The starting design was a 123-residue nanobody (VHH) directed against a gammaproteobacterial glutaredoxin, and it could not be placed on this target with confidence. Every effect on binding described here, like every structure, came from a predictive model and not from a laboratory experiment.

Target sequence: MFRVYGKSNCPYCVKAVSLLQGDSIEYEYYDISGNKELIDNFKSQGFTTVPQIWFNDEHIGGYDDLVKFIDK

Starting nanobody: QVQLVESGGGLVQAGGSLRLSCAASGSIRRILIMGWYRQAPGKERELVAAIFGRRFPEYADSVKGRFTISRDNAKNTVYLQMNSLKPEDTAVYYCNFDILIRLGGELYVHDYWGKGTPVTVSS

Here is the predicted structure of the unmutated complex.
Amino acid sequence: MFRVYGKSNCPYCVKAVSLLQGDSIEYEYYDISGNKELIDNFKSQGFTTVPQIWFNDEHIGGYDDLVKFIDK
Amino acid sequence: QVQLVESGGGLVQAGGSLRLSCAASGSIRRILIMGWYRQAPGKERELVAAIFGRRFPEYADSVKGRFTISRDNAKNTVYLQMNSLKPEDTAVYYCNFDILIRLGGELYVHDYWGKGTPVTVSS
Repeated sequence: MFRVYGKSNCPYCVKAVSLLQGDSIEYEYYDISGNKELIDNFKSQGFTTVPQIWFNDEHIGGYDDLVKFIDK
Repeated sequence: QVQLVESGGGLVQAGGSLRLSCAASGSIRRILIMGWYRQAPGKERELVAAIFGRRFPEYADSVKGRFTISRDNAKNTVYLQMNSLKPEDTAVYYCNFDILIRLGGELYVHDYWGKGTPVTVSS
């Protein structure tokens, strides 16, 4: 299960979820806009950009990392 | 190196149709997104249509129902069928692909732009 964390007005977030949808890959999307606690938690882990993507418990990274992950 | 080449632009009467093509050549592992953008004089470049992955099309509201985007994966080519053209559709049309390439055993994601193909819709 892919989980995509993104924000409003985020072109790479749109690319990521649209690519998953276009290839019929199941995902969940979480909009973190206005969620200061979650944003601060991401920053404390070094995740300073969106999208941030997981497959199950594995952190994939951003859009470029997702593309490489699904190419396997 | 990857190169994109557009074709099919030109002059057409309002209500007419054009079909744009954009073919990618070069060292390509996978094309992820195929898109068409347009720019009229004095305006910002805007998205017209895109295909994400194999079959998820998205359209600007101004072209829905009139334009159809499609892809031919065997030819690394995207098409834009433009019907019921209006003078407001006059612009230079650019293709833009997100492409996964392999260089020296490493994978890279890059976006590429065509040089543009002018479309003029006369009254």

Residues are numbered sequentially along each chain, without an antibody numbering scheme. Each round mutated the incumbent, the best design up to that point, and was judged against it.

## Round 1: G53A + L107P

G53A in CDR2 and L107P in CDR3 together rendered the binder less potent in the prediction. Both restricted backbone freedom, but neither design had a reliable pose, so contacts could not explain the decline. The starting design was retained.

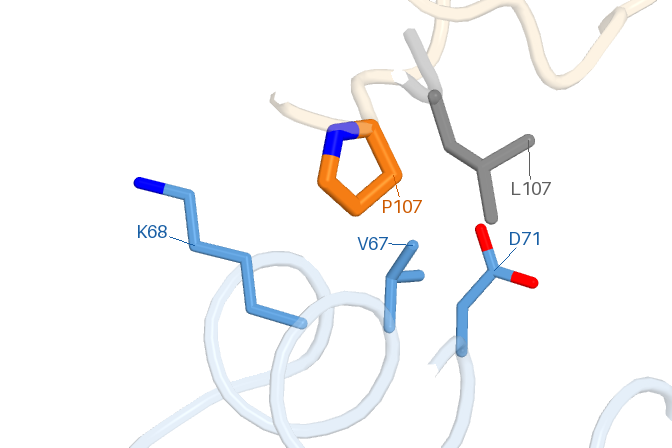
L107P near target V67, K68 and D71, with the old binder laid onto the new pose; in close-ups the old side chain is gray, the new one orange and target residues blue. These views use one predicted model apiece and draw its polar contacts as dashes; the discussion ignores those that don't recur across predictions.

## Round 2: R30S + L32K

The R30S + L32K mutant looked like a wash in the model. It moved a positive charge along CDR1 at the cost of a hydrophobic side chain, left the placement uncertain, and was not kept.

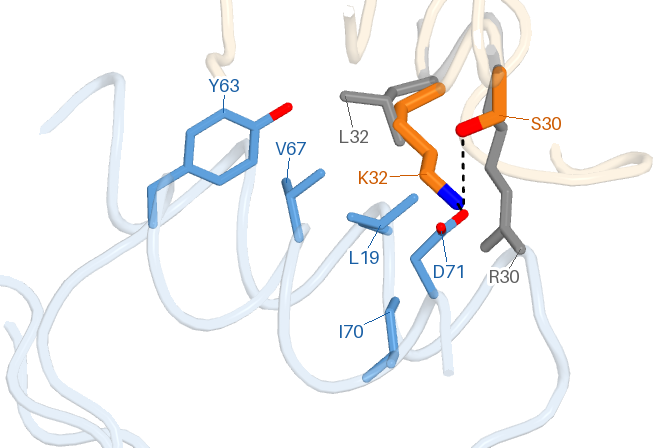
R30S and L32K with target L19, Y63, V67, I70 and D71.

## Round 3: L32S + L100V

With L32S and L100V installed, the nanobody was predicted to be an inferior binder. Shortening these CDR1 and CDR3 leucines removed hydrophobic surface, although without a dependable pose no particular contact could be blamed. Both were discarded.

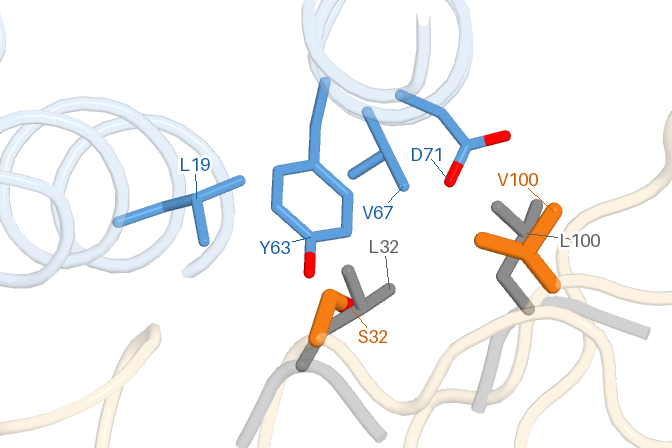
L32S and L100V with target L19, Y63, V67 and D71.

## Round 4: F52Y

F52Y made the binder more potent in the prediction, and it became the incumbent. A confident pose emerged, with Y52 of CDR2 resting against K15 and S18 of a target helix. In CDR3, L100 lay against target V67 and D71, and V109 against D64 and V67. Tyrosine kept the aromatic ring and added a hydroxyl, which plausibly suited its polar neighbours, although no specific hydrogen bond accounted for the gain.

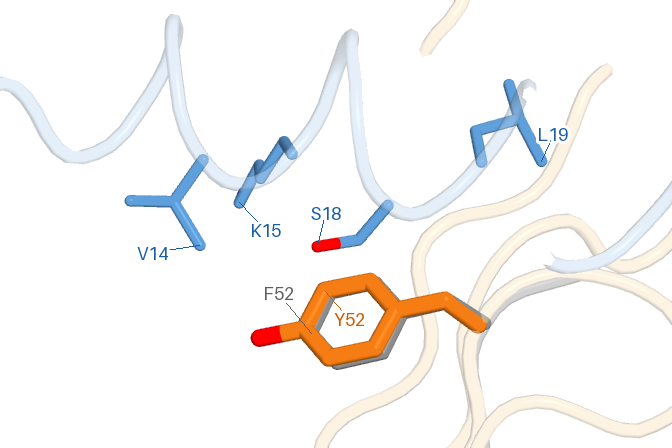
F52Y with target V14, K15, S18 and L19.

## Round 5: L100K

The L100K mutant looked like a large step backward in predicted binding and was rejected. Leucine had packed against target V67 and D71, whereas lysine left no reliable pose. A positive charge might have complemented D71, but nonpolar packing on V67 apparently mattered more.

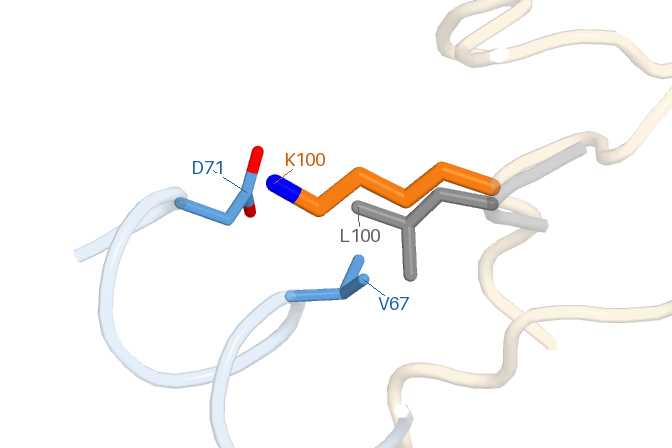
L100K with target V67 and D71, the variant laid onto the earlier design's pose.

## Round 6: L100I + V109S

With L100I and V109S in place, the model indicated a poorer binder, and the incumbent stood. Both original side chains had touched target V67, and the pose became uncertain once they were replaced. The altered branching of isoleucine, the small polar serine, or both may have loosened that packing.

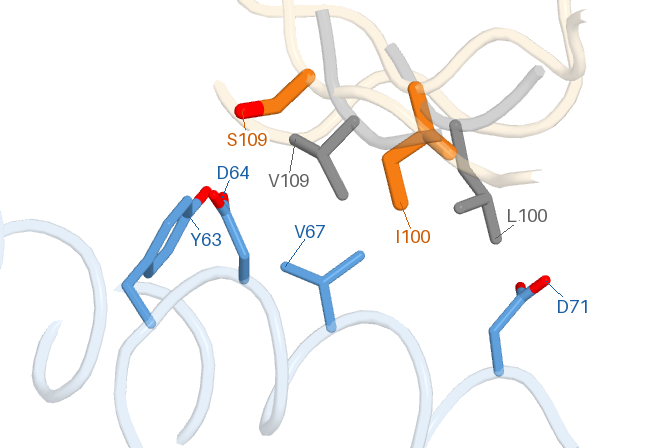
L100I and V109S with target Y63, D64, V67 and D71.

## Round 7: Y52A

Y52A left the binder far less potent in the prediction. Removing the ring that had covered target K15 and S18 also removed the confident pose, suggesting that this design relied heavily on it. Tyrosine was retained.

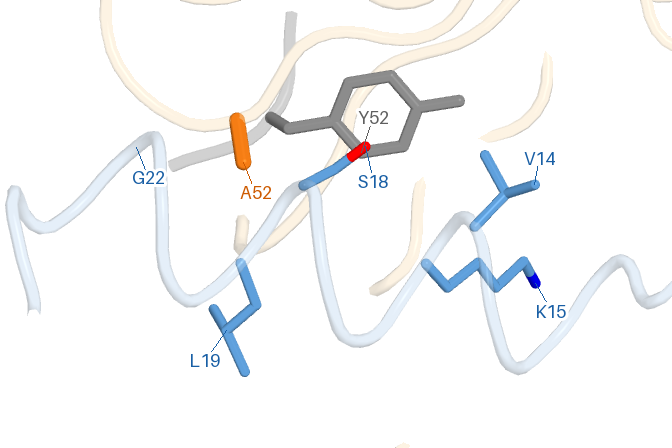
Y52A with target V14, K15, S18, L19 and G22.

## Round 8: P57I

The P57I mutant looked like a major improvement in the model and became the incumbent. Neither proline nor isoleucine at this CDR2 position made steady contact with the target, and the changes appeared elsewhere. Binder R30 switched its salt bridge from target D71 to D23, binder R55 gained a backbone-to-backbone hydrogen bond with G22, and binder L107 began to pack against K68. Releasing the proline's constraint may have let CDR2 settle against the end of the target helix.

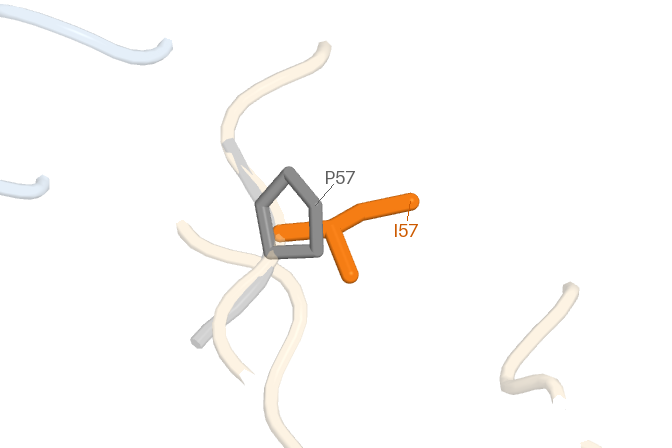
P57I, with no target residue close enough to be drawn.

## Round 9: R54S + D98V

With R54S and D98V installed, the nanobody was expected to bind far more weakly, and it was set aside. R54 in CDR2 had made backbone hydrogen bonds with target G22 and D23. D98 in CDR3 had packed against K15, formed a salt bridge with it and hydrogen-bonded to Y63. The mutant had no dependable pose. Valine could supply neither polar interaction of the aspartate, which made it a likely cause, but the two effects were not separated.

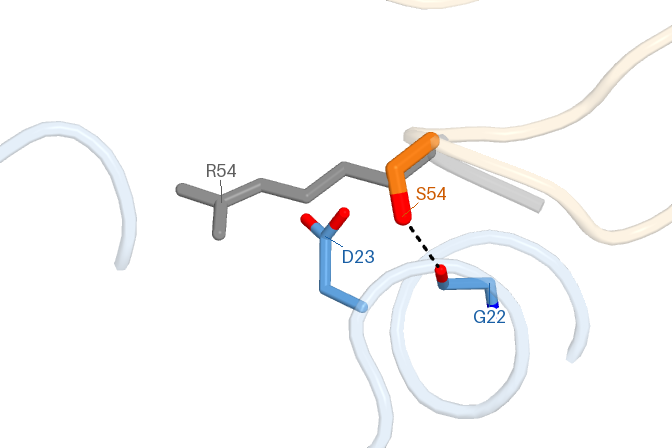
R54S with target G22 and D23.

## Round 10: L32V + Y52N

L32V + Y52N sharply lowered the predicted potency and was not adopted. Binder L32 had rested on target L19 and V67, and Y52 on S18. With both side chains smaller, the binder could no longer be placed confidently. Loss of the aromatic ring echoed round 7, though this pair could not establish it as the cause.

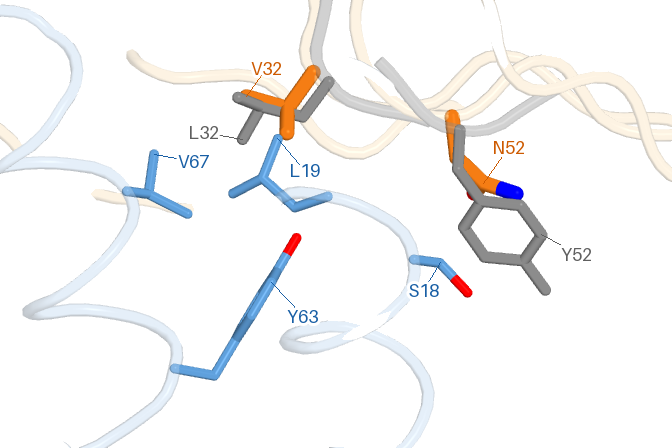
L32V and Y52N with target S18, L19, Y63 and V67.

## Round 11: D98E

The D98E mutant looked like a substantial setback in the model, so aspartate stayed. Glutamate preserved the salt bridge to target K15 and the hydrogen bond to Y63, and it added packing on Y63, while binder L32 lost touch with L19. The contacts alone hardly explained so large a drop. The extra methylene may have strained a site that needed a particular reach as well as a negative charge.

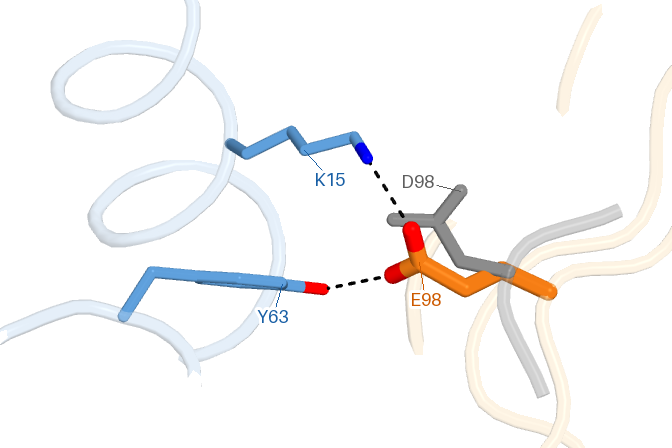
D98E with target K15 and Y63.

## Round 12: L107E

With L107E installed, the nanobody was predicted to be a far inferior binder and was rejected. The backbone hydrogen bond to target K68 survived, but packing on K68 disappeared, as did the contact of binder L32 with L19. The new carboxylate lay close to target D71 and formed no salt bridge with K68, so repulsion between like charges was the probable penalty.

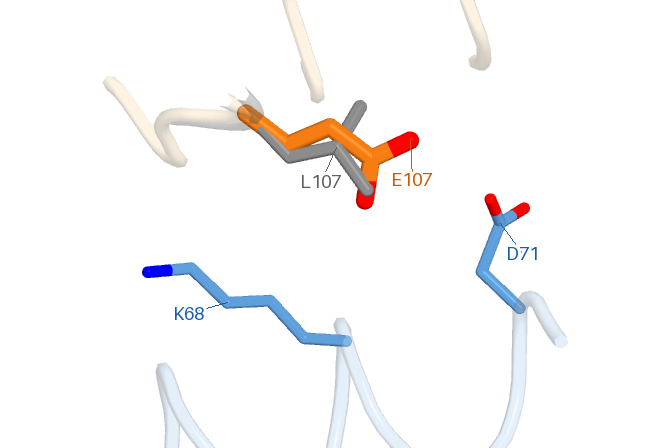
L107E with target K68 and D71.

## Round 13: V109N

V109N left the predicted potency about equal, and valine was kept. Asparagine still packed against target D64 and V67 and added a hydrogen bond to D64. Elsewhere, binder D98 gained packing on Y63, while L100 lost it on V67. These gains and losses may have cancelled at a position bordering both polar and nonpolar surface.

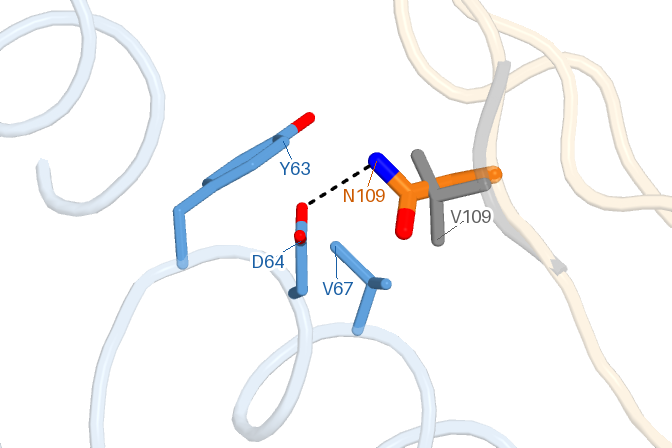
V109N with target Y63, D64 and V67.

## Round 14: L32V + Y52A

The L32V + Y52A mutant looked like a step backward in the prediction and was dropped. V32 still reached target L19 and V67, and A52 still touched S18, though a methyl group presumably covered less surface than a ring. Unlike in round 7, the pose survived with alanine at position 52, perhaps supported by I57 or V32.

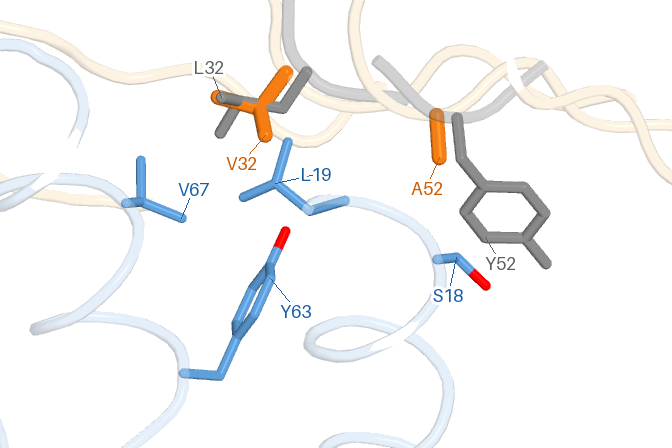
L32V and Y52A with target S18, L19, Y63 and V67.

## Round 15: L107M

With L107M in place, the model indicated a roughly equivalent binder, and the incumbent remained. Methionine kept the backbone hydrogen bond to target K68 but lost the side-chain packing. That packing therefore seemed dispensable, which strengthened the inference that charge had caused the decline in round 12.

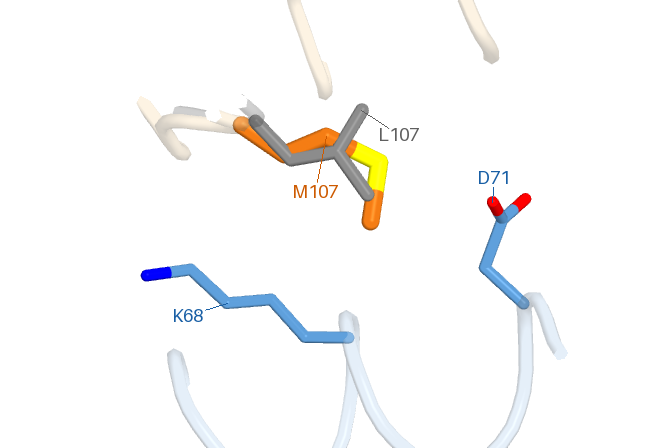
L107M with target K68 and D71.

## Round 16: L32V + F56Y

L32V + F56Y raised the predicted potency, and both mutations were carried forward. Binder V32 kept its contact with target V67 but no longer reached L19. In CDR2, Y56 lay against S18 and Q21 as phenylalanine had, now offering a hydroxyl to this polar surface. No new contact explained the gain, and this round alone could not apportion it.

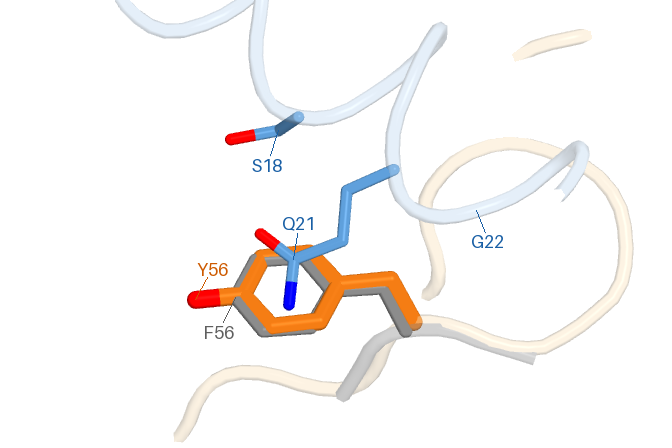
F56Y with target S18, Q21 and G22.

## Round 17: I33T + R55M

The I33T + R55M mutant looked like a severe regression in the model and was discarded. I33 in CDR1 had packed against target K15, whereas threonine only grazed Y63. M55 preserved the backbone hydrogen bond with G22, and binder V32 gained contact with L19. Lost packing against the lysine was a plausible cause, but removal of the arginine's charge may also have contributed.

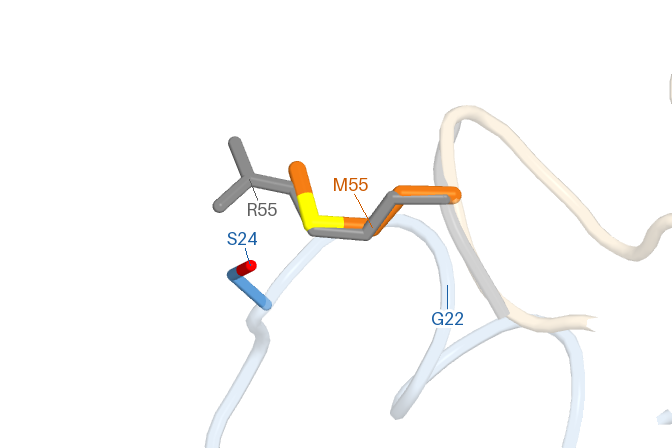
R55M with target G22 and S24.

## Round 18: V32L

With V32L installed, the nanobody was predicted to be an inferior binder, so valine stayed. Leucine touched target L19 as well as V67, yet the added contact did not translate into an advantage. This reversion isolated position 32 and showed that valine was preferred alongside Y56, possibly because its compact shape let the surrounding loops seat better.

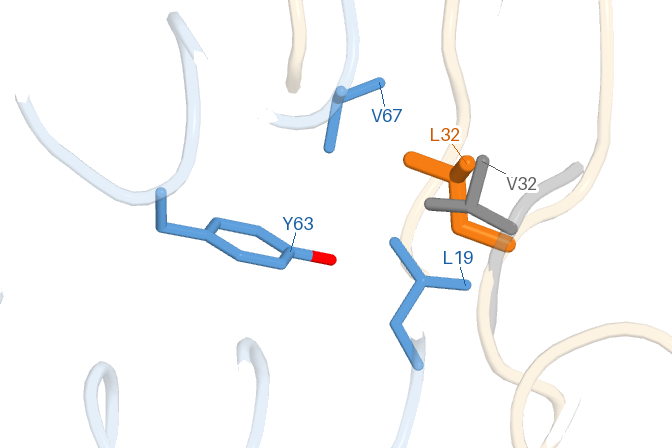
V32L with target L19, Y63 and V67.

## Round 19: Y52H + Y56K

Y52H + Y56K rendered the binder less potent in the prediction, and neither was kept. H52 still rested on target S18, while K56 packed against S18 and Q21 and hydrogen-bonded to both. Binder V32 and R54 also gained packing on L19 and D23, respectively. These additions did not explain the decline. The broad tyrosine rings may simply have fitted the helix better than a smaller ring and a flexible charged chain.

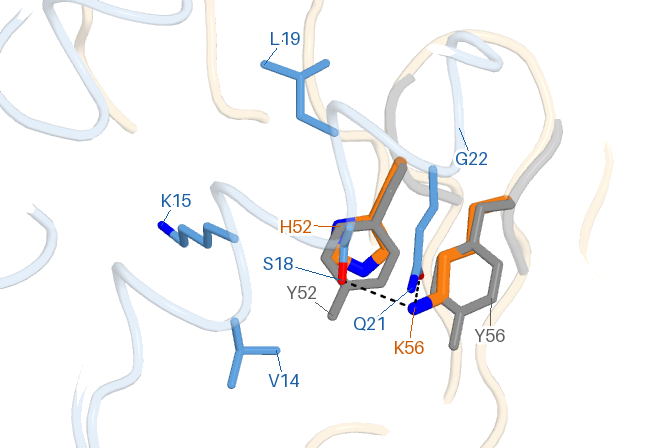
Y52H and Y56K with target V14, K15, S18, L19, Q21 and G22.

## The resulting design and its interface

The best design was that of round 16, carrying L32V + F52Y + F56Y + P57I. It had a confident modelled interface and was predicted to bind far better than the start.

Final nanobody: QVQLVESGGGLVQAGGSLRLSCAASGSIRRIVIMGWYRQAPGKERELVAAIYGRRYIEYADSVKGRFTISRDNAKNTVYLQMNSLKPEDTAVYYCNFDILIRLGGELYVHDYWGKGTPVTVSS

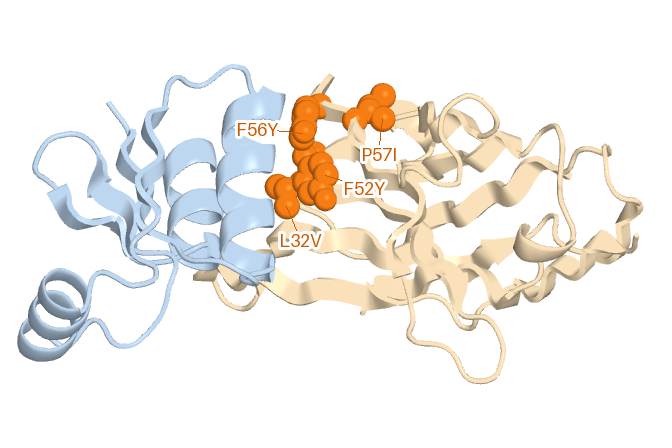
The whole final complex, with the target pale blue, the binder pale orange and side chains that differ from the start as orange spheres.

The predictions favored a binder spanning two helical stretches of the target, K15 to D23 and Y63 to D71. Along the first, they favored tyrosine at binder position 52 against S18, with Y56 covering S18 and Q21. The backbones of R54 and R55 bonded to target G22, apparently helped by isoleucine in place of proline at position 57, and R30 paired with D23. Target K15 was best met by the packing of I33 and the short acidic side chain of D98, which also bonded to Y63.

Along the second stretch, target V67 was best served by aliphatic side chains, namely a compact valine at binder position 32, leucine at 100 and valine at 109, where asparagine was also tolerated. Binder R29 paired with target D71. Position 107 bonded to K68 through its backbone and accepted either leucine or methionine.

The predictions argued against lysine at position 100, an acid at 107 beside target D71, a longer acid at 98, and small residues at 52. They also gave no reason to pursue contacts for their own sake, since several variants added packing or hydrogen bonds and fared no better.